One glutamate stands out on the helical face of the target, an ankyrin repeat-containing protein from Actinomycetes. The starting design, a 94-residue minibinder, meets it through packing, hydrogen bonding and a salt bridge all at once.

Target sequence: MTEIELSALREQAANGDSTALDLLIELAGERGDMDELRRLADNGSSDAADQLIELATELGDMNELRRLADNGNITAAEQLMELTEE

Starting design: SSLLEGLSEDERRIVEAFLRLLRLVEEEGEDDVKMRLRLKNPEAKLRAKEVVAEILRRRGYEVVAFGTRIFAKSRRGEIAVLISKHGLIKVRRQ

The predicted pose of the binder on its target:
């Protein structure tokens, strides 16, 4: 996926295209783009938050999970607890 | 159902969770529902995704799978299904 194609997806998602947003989220997860997922999640996308939790879990990024949990994300809190269990 | 035969316990749990969530969206008007399972084997999502996609096709959806998501279109609308390796099952109406 080129930068031109990503820019188009971002514009389509910003204009309310839910398919473009879903694709943008999935591609950000595959590319390991934590900043993109965080931006989308902070702008209110629950799907982006879910994808960010998946990526953080895969990378072992406990700080990201803790940040999300501290901000009230129950899925992140549950995931953090599972990762700290024996 | 014949699609559930031969599935492991985790695979069947994922498919059954999906079916429960799909009913909420198709029949009860929910727009975005999710369930989290504790899986013994994260690889279970691979076979479960295949079965989910086939169930959706049999219900008349046109299906495209991409990453953790399955996108399904029909005359009644479009839904997105997420099945994660960490046990998150989500069904969302577009």

That glutamate is the target's Glu26, and it lies in an acidic surface that includes Asp22, Asp47, Asp50 and Glu54. The binder covers this surface with strands and loops. All structures and effects on binding described here are computed predictions, with no laboratory measurement behind them. Each candidate changes only the binder, starting from the best design so far, and is ranked against that design.

## Candidate 1: Thr68

The first change is asparagine in place of Thr68, a loop residue that hydrogen-bonds to the target's Glu26 through both backbone and side chain. The predicted effect is neutral, and the starting design stays. Asn68 only grazes the target's Glu26 and Gln51, while the binder's Arg69 now rests against Glu26, perhaps making up for the lost bonds.

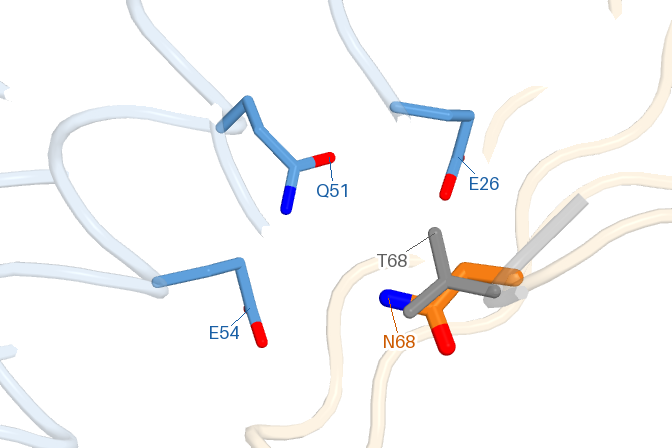
Asparagine in place of Thr68, with the old side chain gray, the new one orange, and the target's Glu26, Gln51 and Glu54 blue. In every panel, a dashed line is a polar contact in that particular model; the text counts only contacts that most of the models share.

## Candidate 2: Phe66

Next comes valine in place of Phe66, whose ring extends from the second strand onto the target's Leu23, Glu26 and Leu27. This candidate ranks about the same and is not kept. Valine reaches only Leu23, which suggests that the ring's wider coverage adds little.

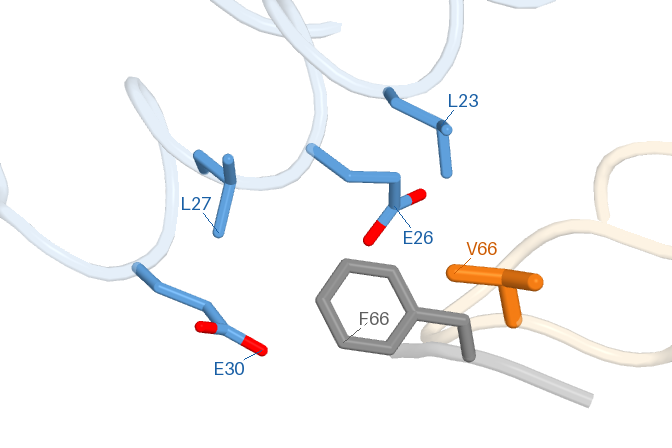
Valine in place of Phe66, with the target's Leu23, Glu26, Leu27 and Glu30.

## Candidate 3: Arg69

Phenylalanine goes in place of Arg69, a third-strand residue that forms a salt bridge with the target's Glu26 and a hydrogen bond with its Gln51. The predicted effect is negative. The binder can no longer be placed reliably on the target, possibly because a nonpolar ring supplies neither interaction.

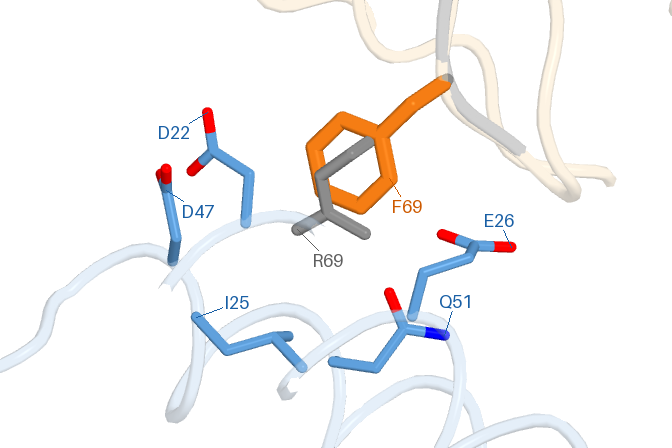
Phenylalanine in place of Arg69, laid onto the earlier design's pose near the target's Asp22, Glu26 and Gln51.

## Candidate 4: Arg69

With tryptophan in place of Arg69, the same links to the target's Glu26 and Gln51 are at stake. The candidate ranks worse, and its position on the target is uncertain. Tryptophan can donate a hydrogen bond but is neutral, so the missing charge is a likely cause.

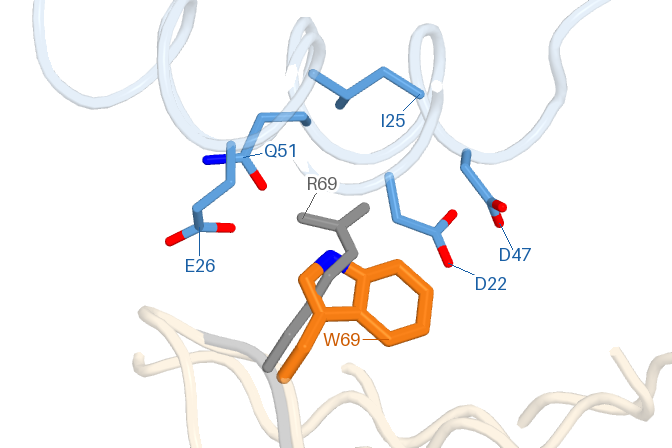
Tryptophan in place of Arg69, near the target's Asp22, Glu26 and Gln51.

## Candidate 5: Lys34, Thr68 and Arg69

This candidate combines arginine in place of Lys34, asparagine in place of Thr68 and phenylalanine in place of Arg69. Lys34, on the first strand, pairs with the target's Asp50 and hydrogen-bonds to its Thr75, while the other two engage its Glu26. The combination ranks worse, with no dependable pose. Phenylalanine alone is already unfavorable here, so the result says little about Arg34.

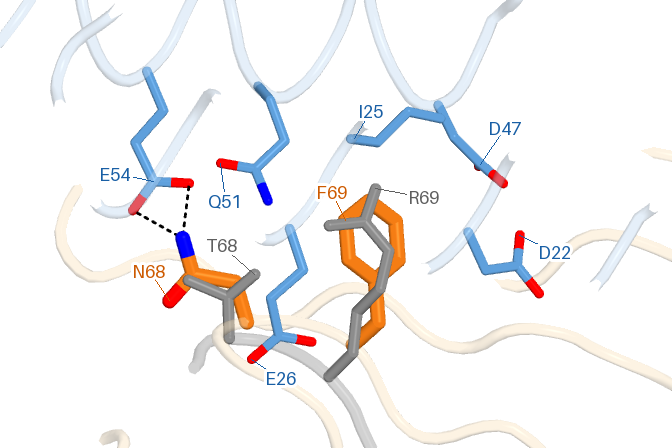
Phenylalanine in place of Arg69 and asparagine in place of Thr68, near the target's Glu26, Gln51 and Glu54.

## Candidate 6: Phe71

The change is asparagine in place of Phe71, a third-strand residue lying against the target's Asp22. The predicted effect is positive, making this the best design so far.

Asn71 hydrogen-bonds to Asp22, and an amide probably suits that carboxylate better than a purely nonpolar ring does. Its neighbors adjust too. The binder's Arg69 trades the target's Gln51 for a salt bridge with Asp22, Thr68 picks up Gln51, and Phe66 reaches Asp22, while the binder's Gln94 lets go of it.

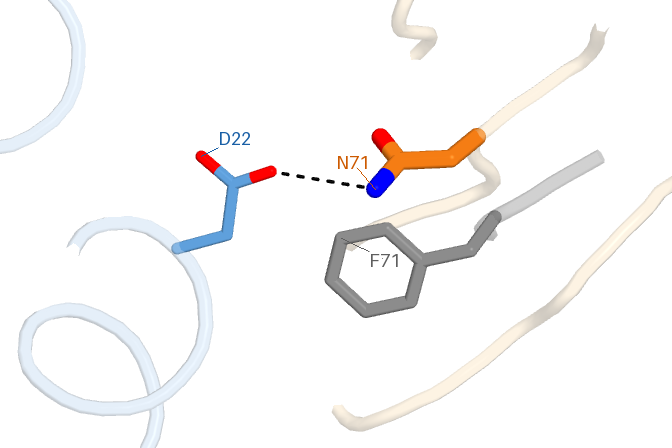
Asparagine in place of Phe71, beside the target's Asp22.

## Candidate 7: Arg92

On the fifth strand, valine goes in place of Arg92, which lies along the target's Asp47 and forms a salt bridge with it. The candidate ranks far worse, and no reliable complex emerges. A short, neutral side chain presumably lacks both the reach and the charge to engage the aspartate.

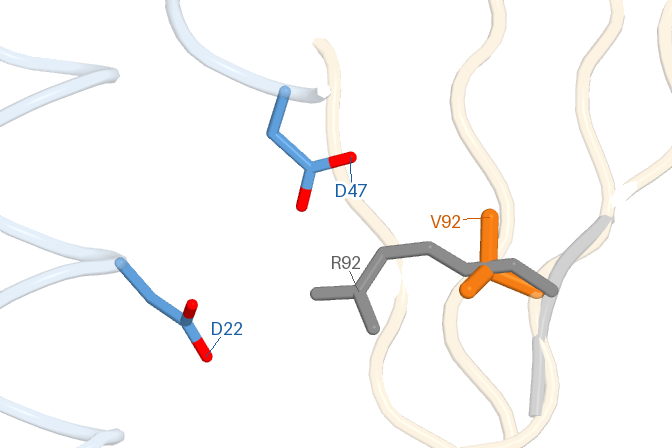
Valine in place of Arg92, laid onto the earlier design's pose beside the target's Asp22 and Asp47.

## Candidate 8: Phe66

Here arginine stands in place of Phe66, which now covers the target's Asp22, Leu23 and Glu26. The predicted effect is negative. Arg66 merely brushes Leu23 and Glu26, apparently giving up the ring's packing without finding a charged partner in return.

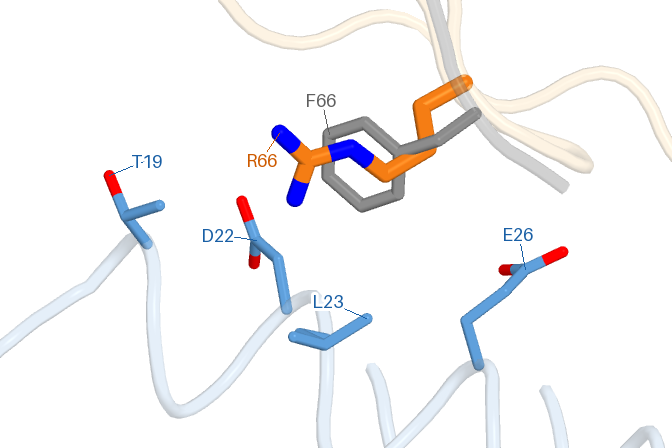
Arginine in place of Phe66, with the target's Thr19, Asp22, Leu23 and Glu26.

## Candidate 9: Phe66, Thr68 and Asn71

Three changes arrive together: arginine in place of Phe66, asparagine in place of Thr68 and tryptophan in place of Asn71. On the target, the phenylalanine covers Asp22, Leu23 and Glu26, the threonine bonds to Glu26 and Gln51, and the old asparagine bonds to Asp22. This candidate ranks better, and all three changes carry forward.

Arg66 now forms a salt bridge with the target's Glu30, Asn68 keeps the backbone bond to Glu26, and Trp71 both hydrogen-bonds to Asp22 and presses against it. The binder's Arg69 regains Gln51 but loses salt bridges to the target's Asp22 and Asp47. Since Arg66 alone ranks worse, the changes may depend on one another. Trp71 is not tested alone, so no single change earns the credit.

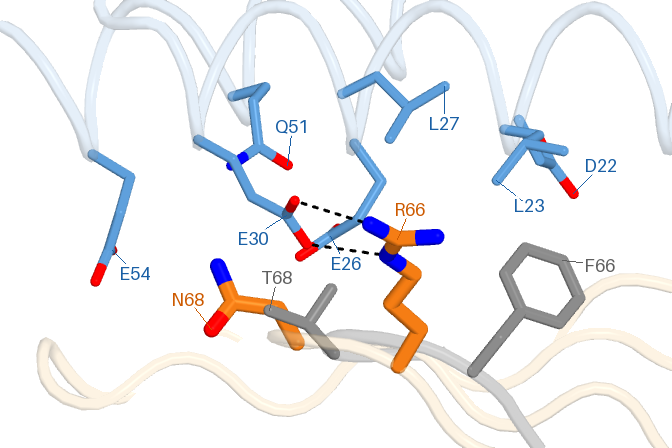
Arginine in place of Phe66 and asparagine in place of Thr68, near the target's Glu26, Glu30 and Gln51.

## Candidate 10: Lys34, Leu82 and Lys85

The binder receives methionine in place of Lys34, valine in place of Leu82 on the fourth strand, and histidine in place of Lys85 in a loop. Lys34 engages the target's Asp50 and Thr75, Leu82 skims Asp50, and Lys85 pairs with the target's Glu58. Together they have a negative predicted effect.

Met34 and Val82 make no consistent contact. His85 leans on the target's Glu54, which trades a hydrogen bond from the binder's Ser84 for one from Asn68. Lost charge pairing is a plausible cause, though the changes cannot be separated.

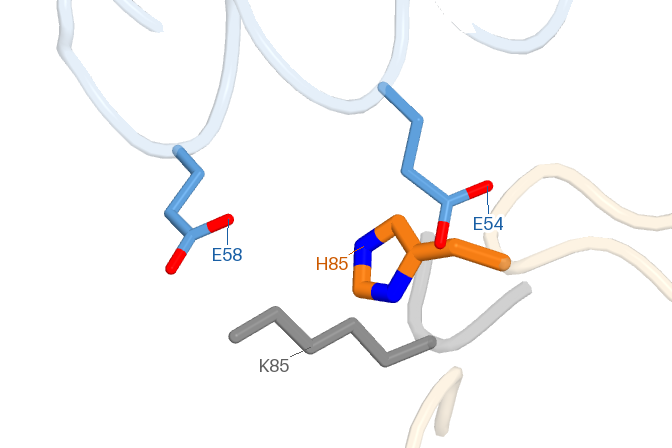
Histidine in place of Lys85, with the target's Glu54 and Glu58.

## Candidate 11: Arg66, Arg69 and His86

This set puts leucine in place of Arg66 and phenylalanine in place of both Arg69 and His86. The arginines pair with the target's Glu30 and Glu26 respectively, and His86, in a loop, rests on its Glu54 and Thr57. The result ranks far worse and has no trustworthy pose. Removing two positive charges opposite an acidic patch may account for this.

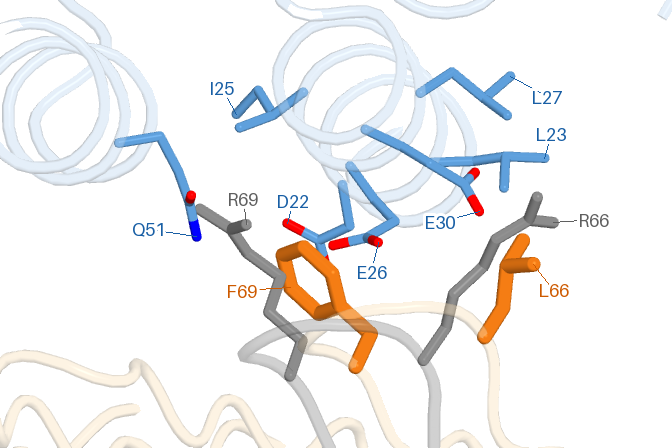
Phenylalanine in place of Arg69 and leucine in place of Arg66, near the target's Asp22, Glu26 and Glu30.

## Candidate 12: Gly67

Asparagine goes in place of Gly67, a loop residue only just within reach of the target's Glu26. The predicted effect is strongly negative. Asn67 gains a hydrogen bond to Glu26, and the binder's Arg69 exchanges the target's Gln51 for a salt bridge with Asp47. These contacts do not explain the drop, although the loop may need glycine's backbone freedom.

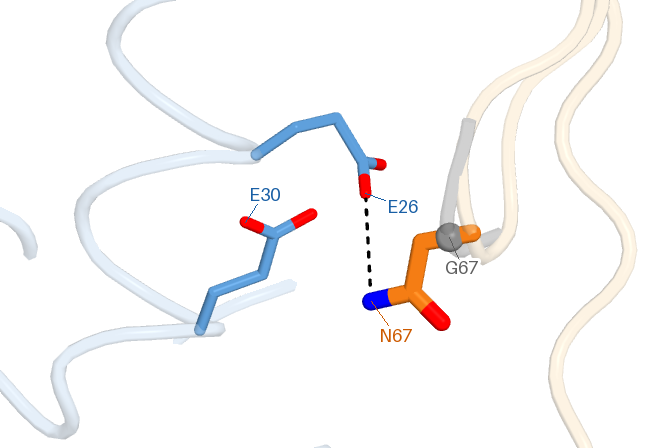
Asparagine in place of Gly67, with the target's Glu26 and Glu30.

## Candidate 13: Arg36, Gly67 and Arg92

The changes are methionine in place of Arg36, tyrosine in place of Gly67 and leucine in place of Arg92. From the first strand, Arg36 contacts the target's Glu78, Gln79 and Glu82. Gly67 lies by the target's Glu26, and Arg92 bridges its Asp22 and Asp47. The candidate ranks far worse, leaving the binder's placement unresolved. Positions 67 and 92 are each sensitive on their own, so several causes may overlap.

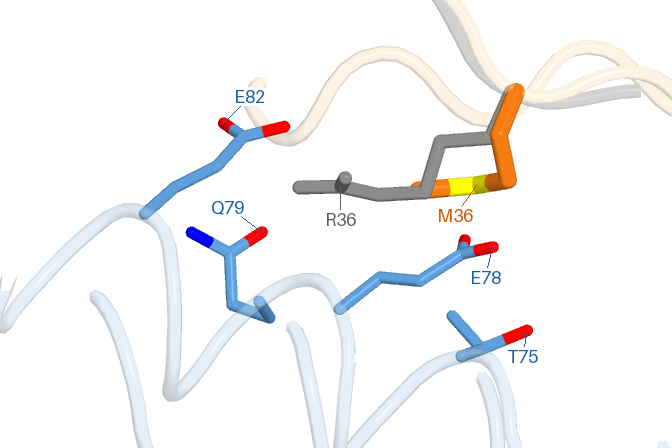
Methionine in place of Arg36, laid onto the earlier design's pose near the target's Glu78, Gln79 and Glu82.

## Candidate 14: Arg69

Now asparagine sits in place of Arg69, which touches the target's Asp22, pairs with its Glu26 and bonds to its Gln51. The predicted effect is negative. Asn69 holds only a hydrogen bond to Glu26, and farther away the binder's Lys90 loses its bond to the target's Ser46. Polarity without arginine's length and charge seems insufficient.

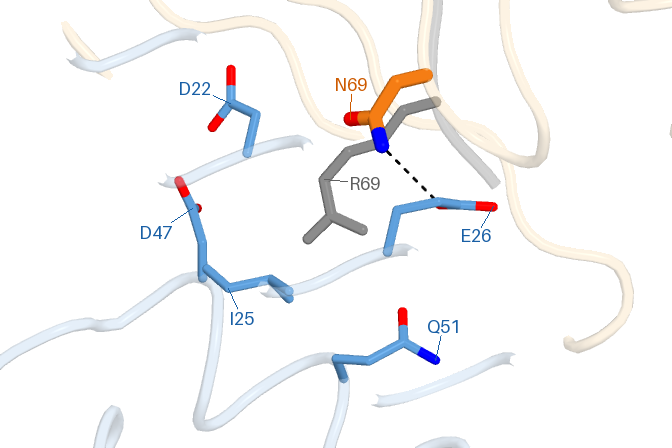
Asparagine in place of Arg69, near the target's Asp22, Glu26 and Gln51.

## Candidate 15: His86

Leucine goes in place of His86, the loop residue resting on the target's Glu54 and Thr57. This candidate ranks far better and becomes the best design so far.

Leu86 nestles against the target's Ile53, Glu54 and Gln79, and the likely benefit is nonpolar contact with Ile53 amid an otherwise charged surface. Elsewhere, the binder's Arg36, Asn68 and Arg69 gain polar links to the target's Glu78, Glu54 and Asp22, respectively. The binder's Lys34 releases the target's Asp50 and Thr75, so those contacts appear dispensable here.

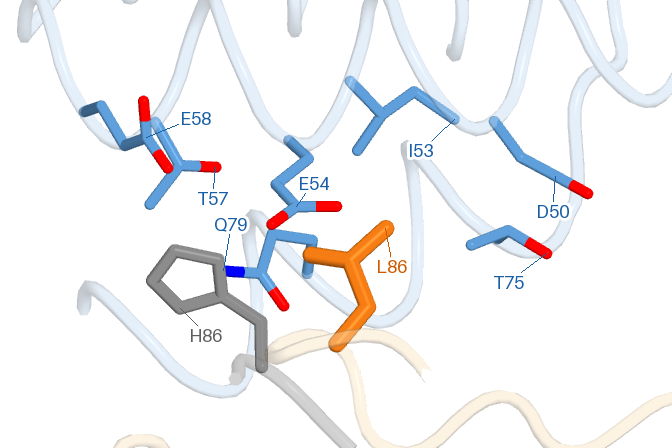
Leucine in place of His86, near the target's Ile53, Glu54, Thr57 and Gln79.

## Candidate 16: Arg69

Phenylalanine in place of Arg69 is tried on this new background, where the arginine forms salt bridges with the target's Asp22, Glu26 and Asp47. It ranks worse. The ring still lies against Asp22 and Glu26, but the salt bridges are gone, which points to charge as the missing ingredient.

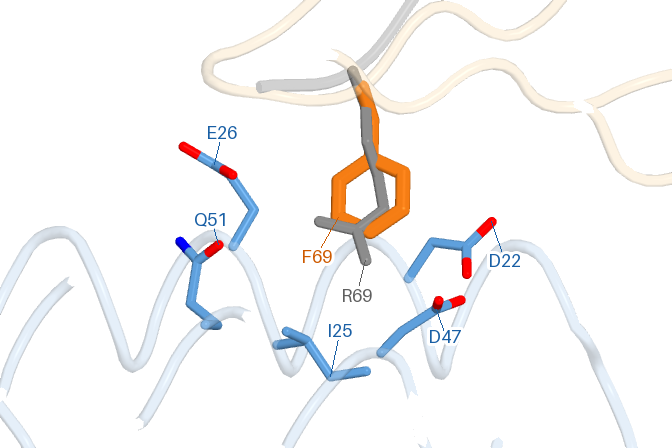
Phenylalanine in place of Arg69, near the target's Asp22, Glu26 and Asp47.

## Candidate 17: Arg36

The change is lysine in place of Arg36, which pairs with the target's Glu78 and Glu82, bonds to its Gln79 and touches its Thr75. The predicted effect is negative. Lys36 keeps most of this but meets Glu78 without a salt bridge. Arginine's broad guanidinium group probably spans both glutamates more easily than lysine's single amine.

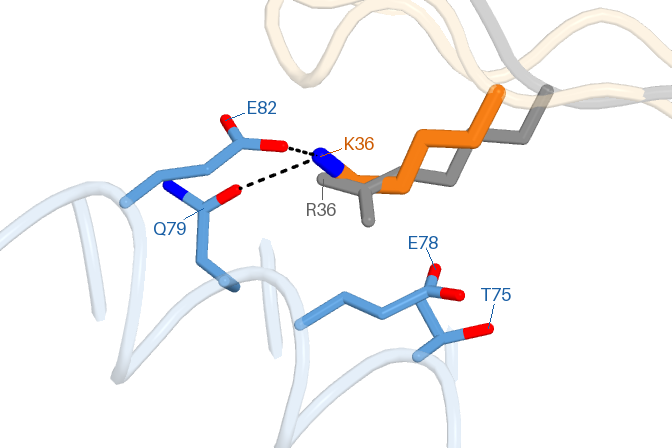
Lysine in place of Arg36, with the target's Thr75, Glu78, Gln79 and Glu82.

## Candidate 18: Arg69

Tyrosine goes in place of Arg69, the partner of the target's Asp22, Glu26 and Asp47. This candidate ranks far worse. Tyr69 touches the same acids and hydrogen-bonds to Asp47, while the binder's Leu86 and Gln94 lose the target's Gln79 and Thr19. Lost charge probably contributes again, though the contacts do not clearly explain why the drop exceeds phenylalanine's.

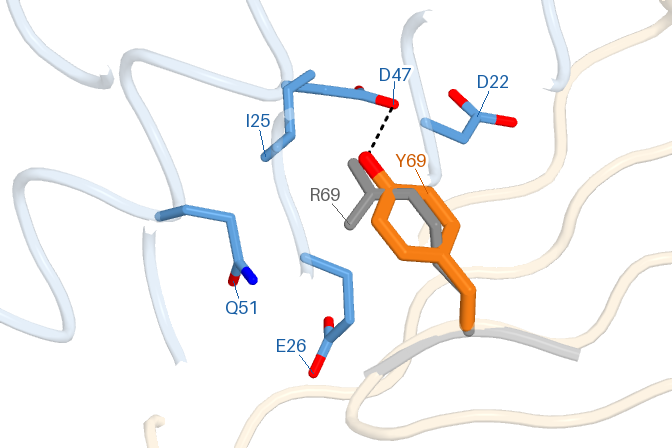
Tyrosine in place of Arg69, near the target's Asp22, Glu26 and Asp47.

## Candidate 19: Arg38

Proline stands in place of Arg38, a loop residue that lies against the target's Glu82 and pairs with its Glu85. The predicted effect is negative. Pro38 makes no lasting contact with the target. The lost salt bridge is a likely reason, and proline may also constrain the loop.

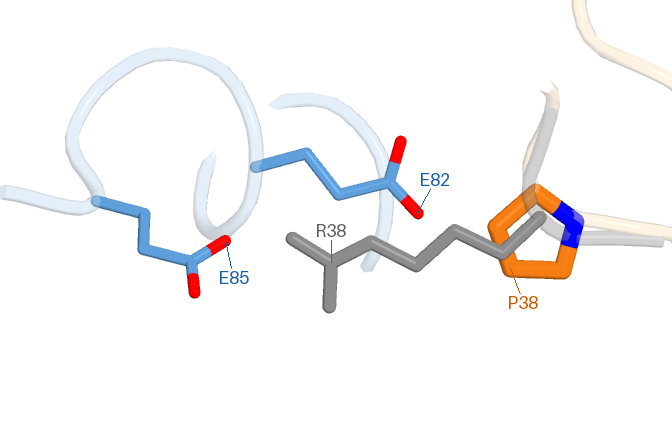
Proline in place of Arg38, with the target's Glu82 and Glu85.

## What the predictions favor

The best design overall is candidate 15, which ranks far better than the start and has a confidently predicted interface. It carries arginine in place of Phe66, asparagine in place of Thr68, tryptophan in place of Phe71 and leucine in place of His86.

Final design: SSLLEGLSEDERRIVEAFLRLLRLVEEEGEDDVKMRLRLKNPEAKLRAKEVVAEILRRRGYEVVARGNRIWAKSRRGEIAVLISKLGLIKVRRQ

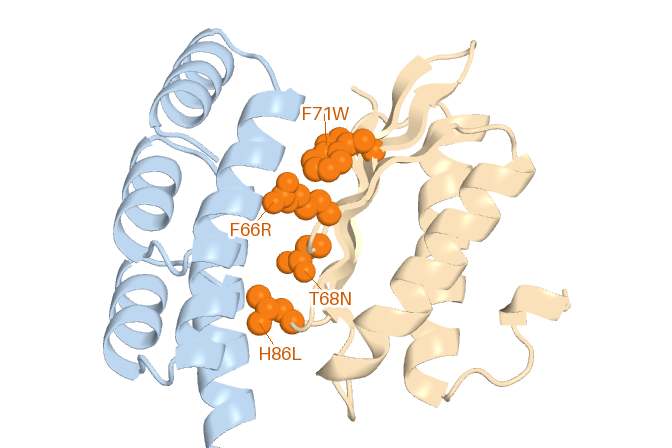
The whole final complex, with the target pale blue, the binder pale orange, and side chains that differ from the start as orange spheres.

Against this target, the predictions favor long, positively charged side chains that reach into clusters of acids. The binder's Arg69 serves the target's Asp22, Glu26 and Asp47, Arg92 its Asp22 and Asp47, Arg36 its Glu78 and Glu82, and Arg38 its Glu85. The binder's Leu88 and Lys90 also meet the target's Asp50, although neither is varied.

Alongside those charges, the predictions favor leucine at binder position 86, against the target's Ile53, and a hydrogen-bond donor at 71, facing its Asp22. Binder positions 66 and 68 are more tolerant, but arginine at 66 ranks better only in combination.

The changes to avoid are neutral replacements for Arg69, Arg92 or Arg38, even lysine in place of Arg36, and added bulk at Gly67, where the design ranks far worse despite a new hydrogen bond.